# Fitting a minibinder to a DUF4180 protein

A tyrosine, with its broad ring and hydrogen-bonding tip, stands beside a lysine on one helix of our target, a DUF4180 domain-containing protein from Spirochaetia. A 68-residue helical minibinder is modelled against this site. Every structure and binding outcome here is a prediction, with no experimental affinity measurement behind it.

Target sequence: MRFEIIERQGMSIARVKSHHVLIRDVDTALDLMADAYYQAKTRRLILDADAFDPRFFDLSTRLAGDILQKFVTYSVKLAIVGSFSQVTSKSLRDFIRESNQGTDIFFCNSDDEAVQRLAM

Starting binder: MEKMTIKELYREFEKYFFEFNPDDPEIDEAAASYYDQFKELRKSSSSDPEEFVERLRELLEEFIKAMQ

Computed backbone of the complex, before any changes:
């Protein structure tokens, strides 16, 4: 796991890169938030969609709700980068749309979009 | 910390790490060390449940004291 620090508009953003799944449950999400704060001194994270256990994107598992609630609770802003324009599930599309209307959790199709959303 | 469940102990550790961290470099370094110890202890949680609870309680008490 590697943190690339992006400085934008006076804000530090940690871009997390990994060759394997990093977030499998609430405990691993909290561990990543802690590592980002200690190593990068930021509460603004960018993750690839591939860094999440696939069950995260199956809303019936409640995994997304449980994990993302911790990000919101501890004021950690998160952008997830993936091919979200290709999502076919109506419930997941609605979830993504509602999340993107907020200020904390963003589902983005590119790193540039993710940096833009987190720097605001 | 009488009779706290494992779930309650985890919640208290989470609370002290994420809610009471004051953005002080010396405190941040200490908090990171305690969080690493918490992660290591969590990996060994299947060996003896009663011993695990006792060790987790002791770690939490030290962490709370260090954060004050």
């Amino acid at each position: 796991m590697r943190f690339e620090i992006i400085e934008r508009q006076g804000m530090s953003i940690a871009r997390v890169k990994s060759h394997h799944v990093l977030i499998r449950d609430v405990d691993t999400a909290l561990d990543l938030m802690a590592d980002a704060y200690y190593q990068a001194k930021t509460r603004r994270l960018i993750l690839d969609a591939d860094a999440f256990d696939p069950r995260f994107f199956d809303l019936s598992t409640r995994l997304a709700g449980d994990i993302l609630q911790k990000f919101v609770t501890y004021s950690v802003k998160l952008a997830i980068v993936g091919s979200f324009s290709q999502v076919t599930s109506k419930s997941l599309r609605d979830f993504i749309r509602e999340s993107n209307q907020g200020t904390d959790i963003f589902f983005c199709n590119s790193d540039d979009e993710a940096v833009q959303r987190l720097a605001m | 910390m009488e009779k706290m469940t494992i779930k309650e102990l985890y919640r208290e550790f989470e609370k002290y790490f994420f809610e009471f961290n004051p953005d002080d470099p010396e405190i941040d370094e200490a908090a990171a060390s305690y969080y690493d110890q918490f992660k290591e202890l969590r990996k060994s949680s299947s060996s003896d449940p009663e011993e695990f609870v006792e060790r987790l309680r002791e770690l939490l008490e030290e962490f709370i004291k260090a954060m004050q």

Each round alters the running best, initially the starting binder. Changed residues always belong to the binder, and the residues they touch belong to the target.

## Helix 1 and the patch around Tyr74

Does Glu14Leu/Phe17Leu compromise predicted binding? On helix 1, Glu14 lies against the target's Leu30 and Tyr74, hydrogen bonds to Tyr74 and forms a salt bridge with Lys70, while Phe17 covers Ala34. Yes, it does, and the starting binder stays. The variant has no reliable placement, perhaps because leucine cannot replace the glutamate's polar bonds.

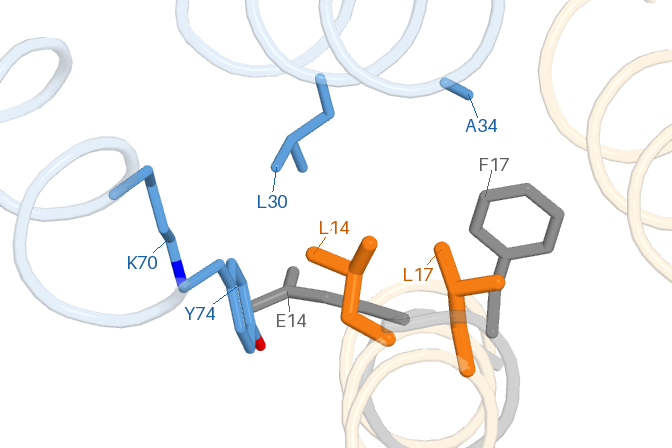
Glu14Leu/Phe17Leu overlaid on the earlier pose near Leu30, Ala34, Lys70 and Tyr74, with old side chains gray, new ones orange and target residues blue. Dashes in these pictures mark polar contacts in a single prediction; the text goes by what most predictions agree on, which may be fewer bonds.

Imagine Lys15Glu/Phe18Leu/Glu19Gly instead. Lys15 grazes the target's Tyr74, Glu19 rests on it, and Phe18 spans Leu30, Met33, Ala34 and Tyr74. How would affinity compare? It is predicted to be far higher, making this the running best.

The binder shifts, and Glu15 takes over the bonds to Lys70 and Tyr74 from Glu14. Leu18 fits against Met33, Ala34 and Tyr74 and makes a backbone hydrogen bond to Arg43, while Gly19 hardly reaches Tyr74. The binder's Arg11 gains a salt bridge to Asp27 and contact with Val26 and Leu30. The new alignment probably suits the site better, though no single change can be credited.

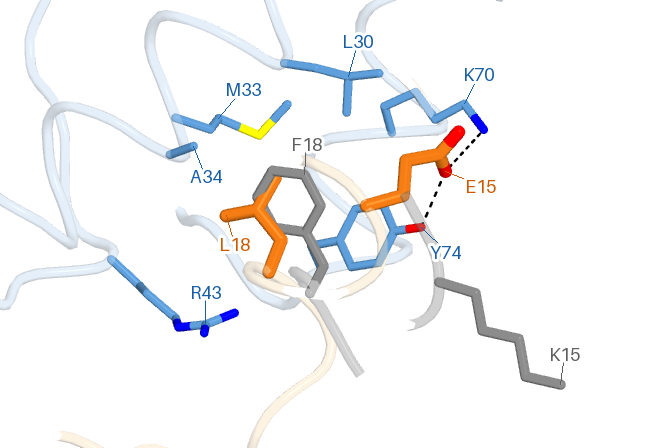
Phe18Leu and Lys15Glu beside the target's Leu30, Met33, Ala34, Arg43, Lys70 and Tyr74.

## The two helices across Ala34

Say we introduce Phe17Glu/Tyr35Ile. Phe17 now covers the target's Ala34, Tyr37 and Tyr38, and Tyr35, on helix 2, meets Ala34 and Tyr38. Gain, loss or no real change? A large predicted loss, with no dependable pose. Removing both rings and putting a charge against nonpolar surface are plausible causes.

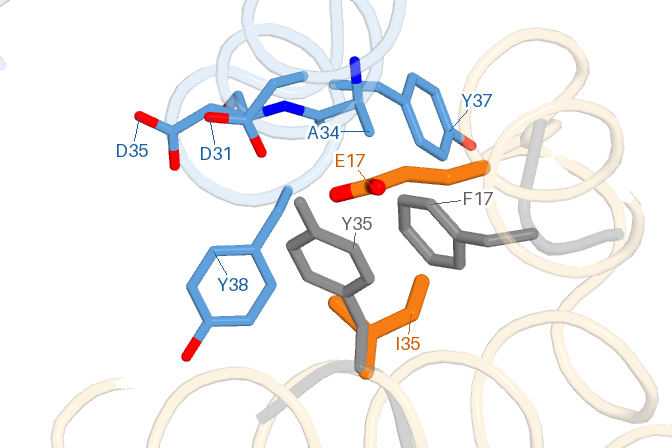
Phe17Glu/Tyr35Ile overlaid on the earlier pose near the target's Ala34, Tyr37 and Tyr38.

Does Leu18Trp/Tyr35Gln/Asp36Val weaken modelled binding? Leu18 sits against the target's Met33, Ala34 and Tyr74, Tyr35 against Ala34 and Tyr38, and Asp36 hydrogen bonds to Tyr38. Yes, severely, and no convincing complex emerges. Tryptophan may crowd the leucine's spot, while helix 2 gives up a ring and a hydrogen-bonding side chain.

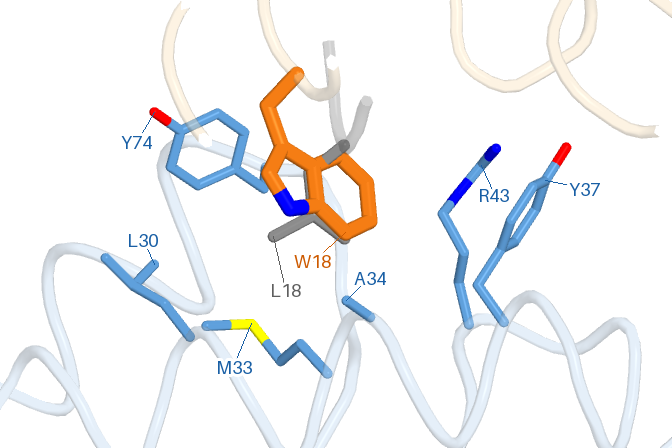
Leu18Trp among the target's Leu30, Met33, Ala34 and Tyr74.

Picture a version differing only by Lys7Arg/Glu14His/Leu18Trp. Lys7 pairs with the target's Asp27, Glu14 touches Ala34 and Asp31 and bonds to the latter's backbone, and Leu18 occupies the Met33 patch. Where would affinity land? Far lower, by prediction, with the placement uncertain. Tryptophan recurs from the previous round, making its bulk a suspect, though it is never tested alone.

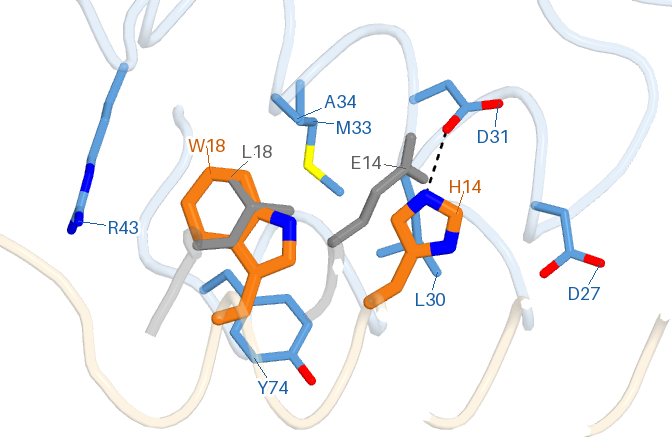
Leu18Trp and Glu14His near the target's Leu30, Asp31, Met33, Ala34 and Tyr74.

Suppose we make Glu14Phe/Leu18Met, replacing the acid beside the target's Asp31 and the leucine against Met33, Ala34 and Tyr74. Gain, loss or neither? A predicted loss. Met18 keeps the leucine's partners, and Phe14 lies on Leu30 and Asp31 without the backbone hydrogen bond. These contacts leave the cause unclear, though either side chain may fit less snugly.

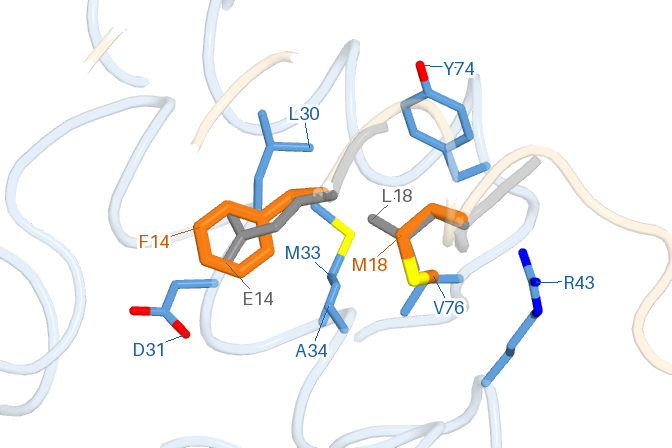
Leu18Met and Glu14Phe near the target's Leu30, Asp31, Met33, Ala34 and Tyr74.

Does Glu14Leu/Ala32Ser compromise predicted binding? Glu14 bonds to the backbone of the target's Asp31 but sits close to its negative charge, and Ala32, on helix 2, only brushes Tyr38 and Lys41. No, it is an improvement, and becomes the running best.

Leu14 nestles against Leu30 and Asp31, Ser32 contacts Tyr38 and hydrogen bonds to Lys41, and the binder's Leu18 now reaches Leu30. Relief of charge repulsion and the new bond may both help. Glu14Leu was part of a loss in the first round, but Glu15 has since inherited the bonds to Lys70 and Tyr74, which probably frees position 14.

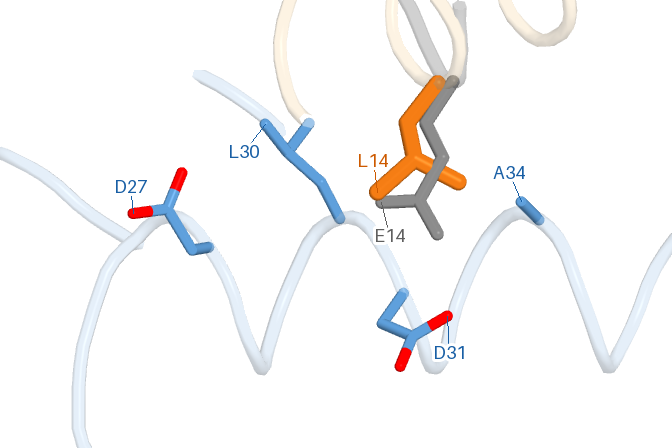
Glu14Leu beside the target's Asp27, Leu30, Asp31 and Ala34.

## Helix 2, the loop and their neighbors

Imagine adding Glu26Val/Asp36His, both on helix 2. Glu26 has no lasting target contact, whereas Asp36 leans on and hydrogen bonds to Tyr38. How would affinity compare? It is predicted to be lower.

Neither new residue holds the target. The binder's Phe17 leaves Ala34 and Tyr37, and Phe20 loses its backbone bond to Arg43. New polar contacts, including a salt bridge from the binder's Lys39 to Asp31, apparently do not compensate.

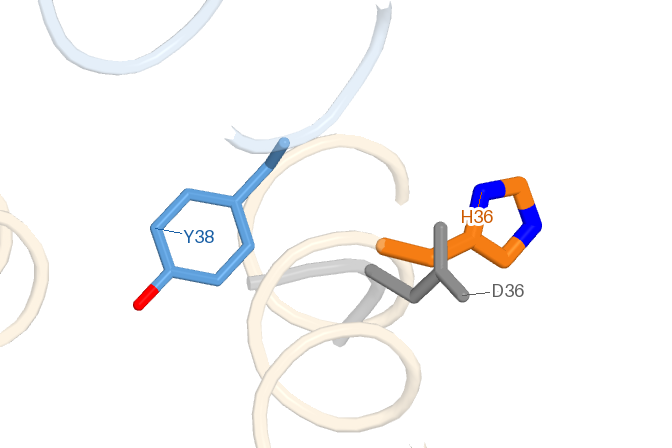
Asp36His beside the target's Tyr38.

Say we engineer in Leu18Ser/Asp28Arg/Arg42Glu. Leu18 fills the nonpolar patch, Asp28 bonds to the target's Tyr37 and Lys41, and Arg42 pairs with Asp31. Gain, loss or no real change? A large computed loss, without a trustworthy pose. Serine probably leaves a cavity, and both charge reversals would turn attraction into repulsion.

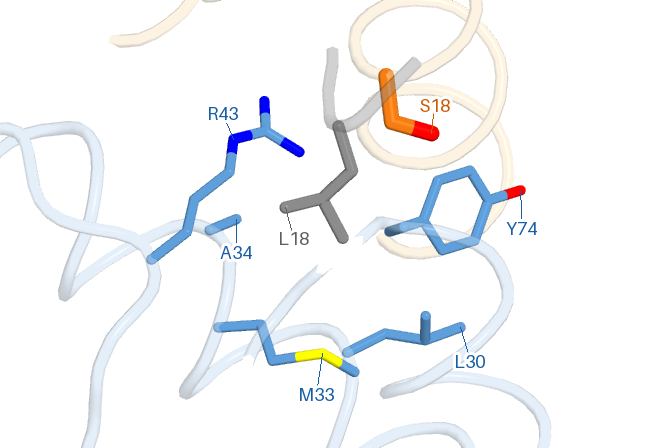
Leu18Ser overlaid on the earlier pose near the target's Leu30, Met33, Ala34 and Tyr74.

Does Gly19Lys/Phe20Gln cost any predicted affinity? Gly19 skims the target's Tyr74, and Phe20, in the loop, makes a backbone hydrogen bond to Arg43. No, it about matches the running best, which stays. Both contacts persist, although the binder's Lys7 packs less against Asp27. A bond made through the backbone probably needs no particular side chain.

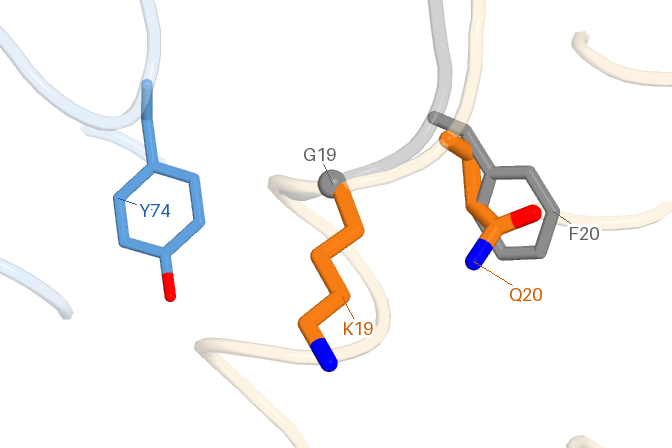
Phe20Gln and Gly19Lys with the target's Tyr74.

Consider a version with Phe17Leu/Arg42Lys. Phe17 rests on the target's Ala34 and Tyr37, and Arg42 forms a salt bridge with Asp31. How would it compare? Predicted affinity is roughly unchanged, and the changes are not kept.

Lys42 preserves the bridge, and Leu17 moves to Tyr38, adding a backbone hydrogen bond. The binder's Asp36 lets go of Tyr38, while its Tyr10 and Tyr35 bond to the target's Asp31 and Asp35, respectively. The trades seem to balance.

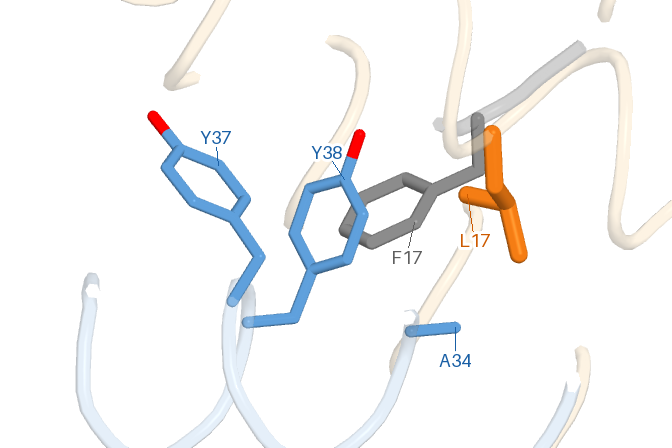
Phe17Leu near the target's Ala34, Tyr37 and Tyr38.

What if we make Phe17Met/Leu18Glu/Phe20Tyr? Phe17 contacts the target's Ala34 and Tyr37, Leu18 meets Leu30, Met33, Ala34 and Tyr74, and Phe20 holds Arg43 through the backbone. The prediction is a large loss, with no settled binding mode. Burying glutamate in the leucine's oily surroundings is the likeliest cause.

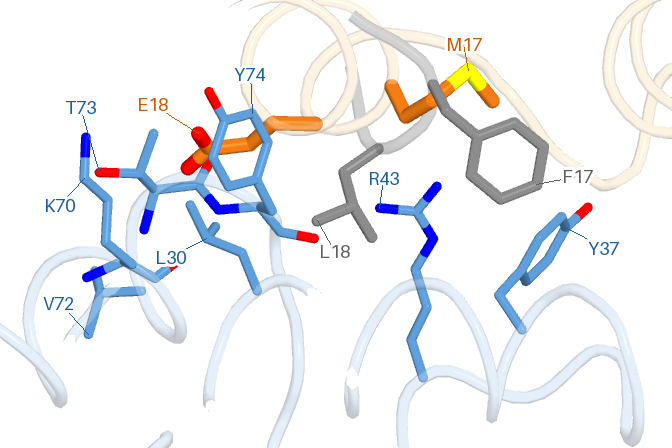
Leu18Glu and Phe17Met overlaid on the earlier pose near the target's Leu30, Tyr37, Arg43 and Tyr74.

## The stretch from Asp27 to Tyr74

Does Glu15Met/Tyr35Thr compromise modelled binding? Glu15 bonds to the target's Lys70 and Tyr74, and Tyr35 covers Ala34 and Tyr38. Yes, greatly, and the binder finds no clear position. Methionine cannot form the salt bridge and threonine lacks the ring's reach, so either could be responsible.

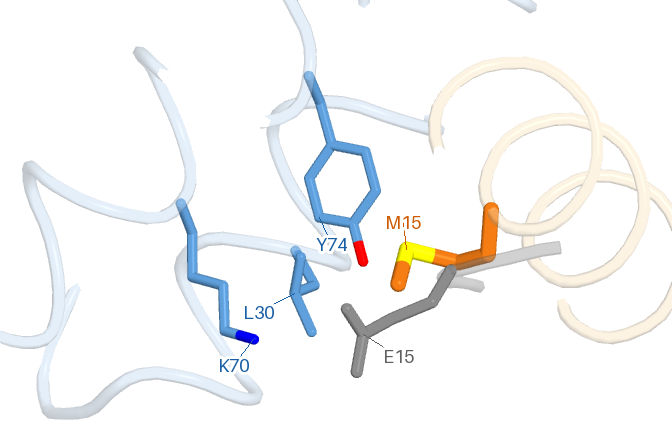
Glu15Met beside the target's Leu30, Lys70 and Tyr74.

Imagine the subtler pair Arg11Lys/Tyr35Phe. Arg11 lies along the target's Val26 and Leu30 and pairs with Asp27, while Tyr35 contacts Ala34 and Tyr38. How would affinity compare? It is expected to be lower.

Phe35 keeps the same partners. Lys11 retains Leu30 but loses Val26 and Asp27, ending up near the positive Lys70. This suggests that arginine's reach and shape matter as well as its charge.

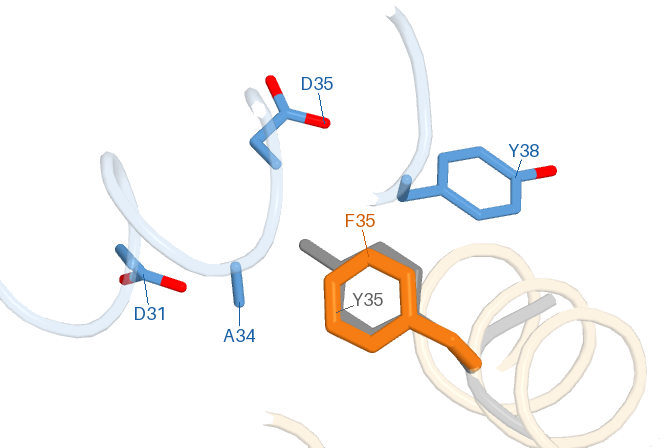
Tyr35Phe near the target's Asp31, Ala34, Asp35 and Tyr38.

Say we try Arg11Ile/Leu14Met, replacing the arginine paired with the target's Asp27 and the leucine on Leu30 and Asp31. Gain, loss or no real change? A large predicted loss.

Met14 keeps the leucine's partners, and Ile11 touches Asp27 and Leu30 but cannot form a salt bridge. The binder's Phe17 also slips off Ala34 and Tyr37, and Phe20 releases Arg43. Losing the arginine may unsettle the whole helix, although methionine could contribute.

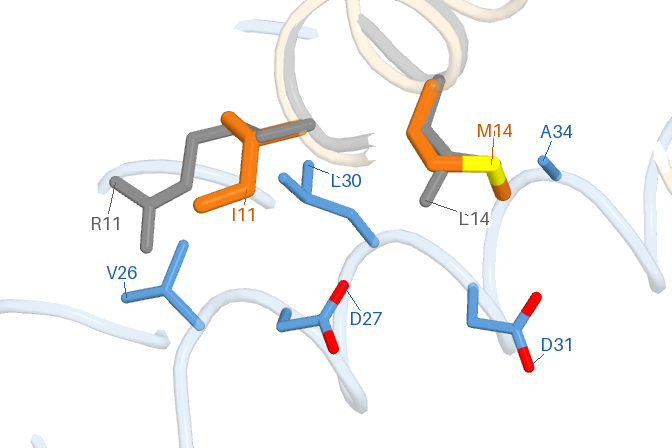
Leu14Met and Arg11Ile near the target's Val26, Asp27, Leu30 and Asp31.

Does Lys7Arg/Tyr16Val/Phe63Leu hurt predicted binding? Lys7 pairs with the target's Asp27, while Tyr16 and Phe63, the latter on helix 3, make no sustained target contact. No, it is about level, and the running best stays. Arg7 keeps the salt bridge and the other two remain off the interface, so either positive residue seems to serve at position 7.

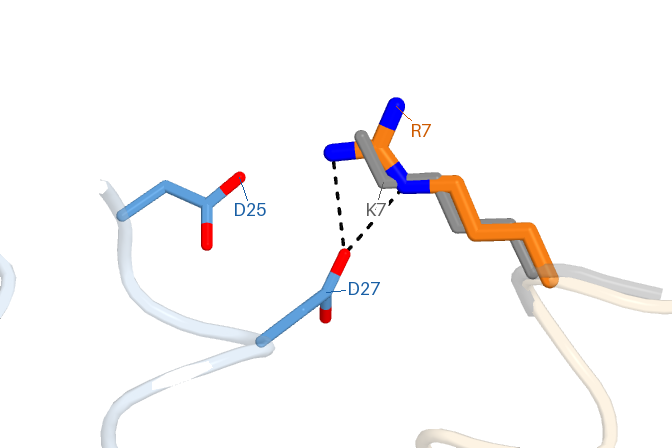
Lys7Arg beside the target's Asp25 and Asp27.

Picture Phe17Leu/Asp24Asn/Gln68Asn. Phe17 sits on the target's Ala34 and Tyr37, and the other two are loop residues without regular target contact. How would affinity compare? It is predicted to be comparable, so the running best stands. Both asparagines stay clear, and Leu17 again moves to Tyr38 with the same surrounding trades, supporting leucine as a workable substitute.

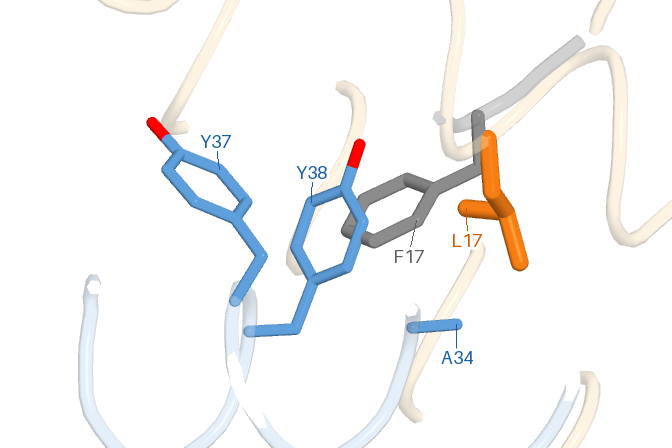
Phe17Leu beside the target's Ala34, Tyr37 and Tyr38.

Suppose we introduce Glu15Lys/Phe17Asp/Pro22Val. Glu15 engages the target's Lys70 and Tyr74, Phe17 covers Ala34 and Tyr37, and Pro22, in the loop, grazes Tyr37. Gain, loss or neither? A large predicted loss, with no credible pose. Lysine would face another positive charge and aspartate a largely nonpolar surface, both probably unfavorable.

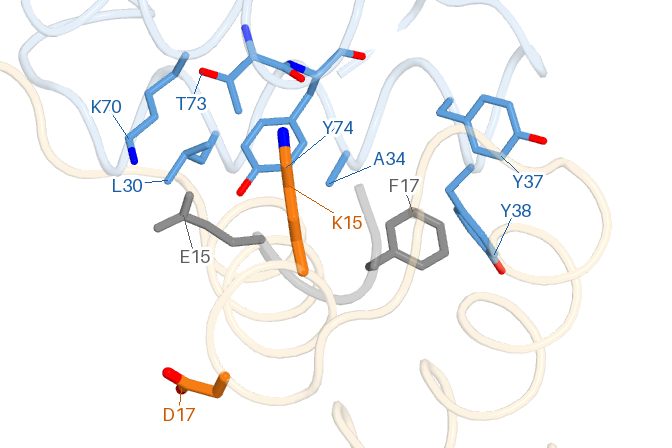
Phe17Asp and Glu15Lys overlaid on the earlier pose near the target's Ala34, Tyr37, Lys70 and Tyr74.

## What the target asks of a binder

The best design overall comes from the seventh round and carries Glu14Leu/Lys15Glu/Phe18Leu/Glu19Gly/Ala32Ser. Its interface is confidently modelled, and it is predicted to bind far better than the starting binder.

Final binder: MEKMTIKELYREFLEYFLGFNPDDPEIDEAASSYYDQFKELRKSSSSDPEEFVERLRELLEEFIKAMQ

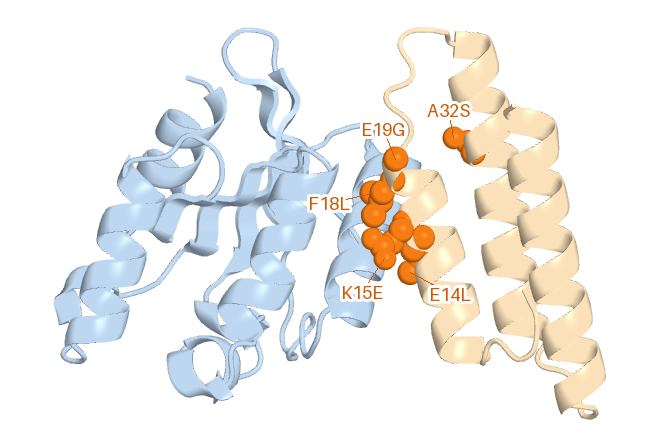
The final complex, with the target pale blue, the binder pale orange and side chains that differ from the start as orange spheres.

Because the changes came in groups, the lessons for single positions are inferences. The predictions favor a nonpolar center: leucine at binder position 18 against the target's Leu30, Met33, Ala34 and Tyr74, leucine at 14, phenylalanine or leucine at 17, and an aromatic ring at 35, with tyrosine the best supported.

Around that center, they favor matched polar partners. On helix 1, these are Glu15 for the target's Lys70 and Tyr74, and Arg11 and a positive residue at 7 for Asp27. On helix 2, Asp28 and Ser32 meet Lys41, Asp36 meets Tyr38, Lys39 meets Asp35, and arginine or lysine at 42 meets Asp31. Binder positions 16, 19, 20, 24, 63 and 68 appear tolerant.

The predictions argue against acids at 17 or 18, tryptophan or serine at 18, removing the ring at 35, replacing Arg11 or Glu15, and reversing charges that already have a partner on the target.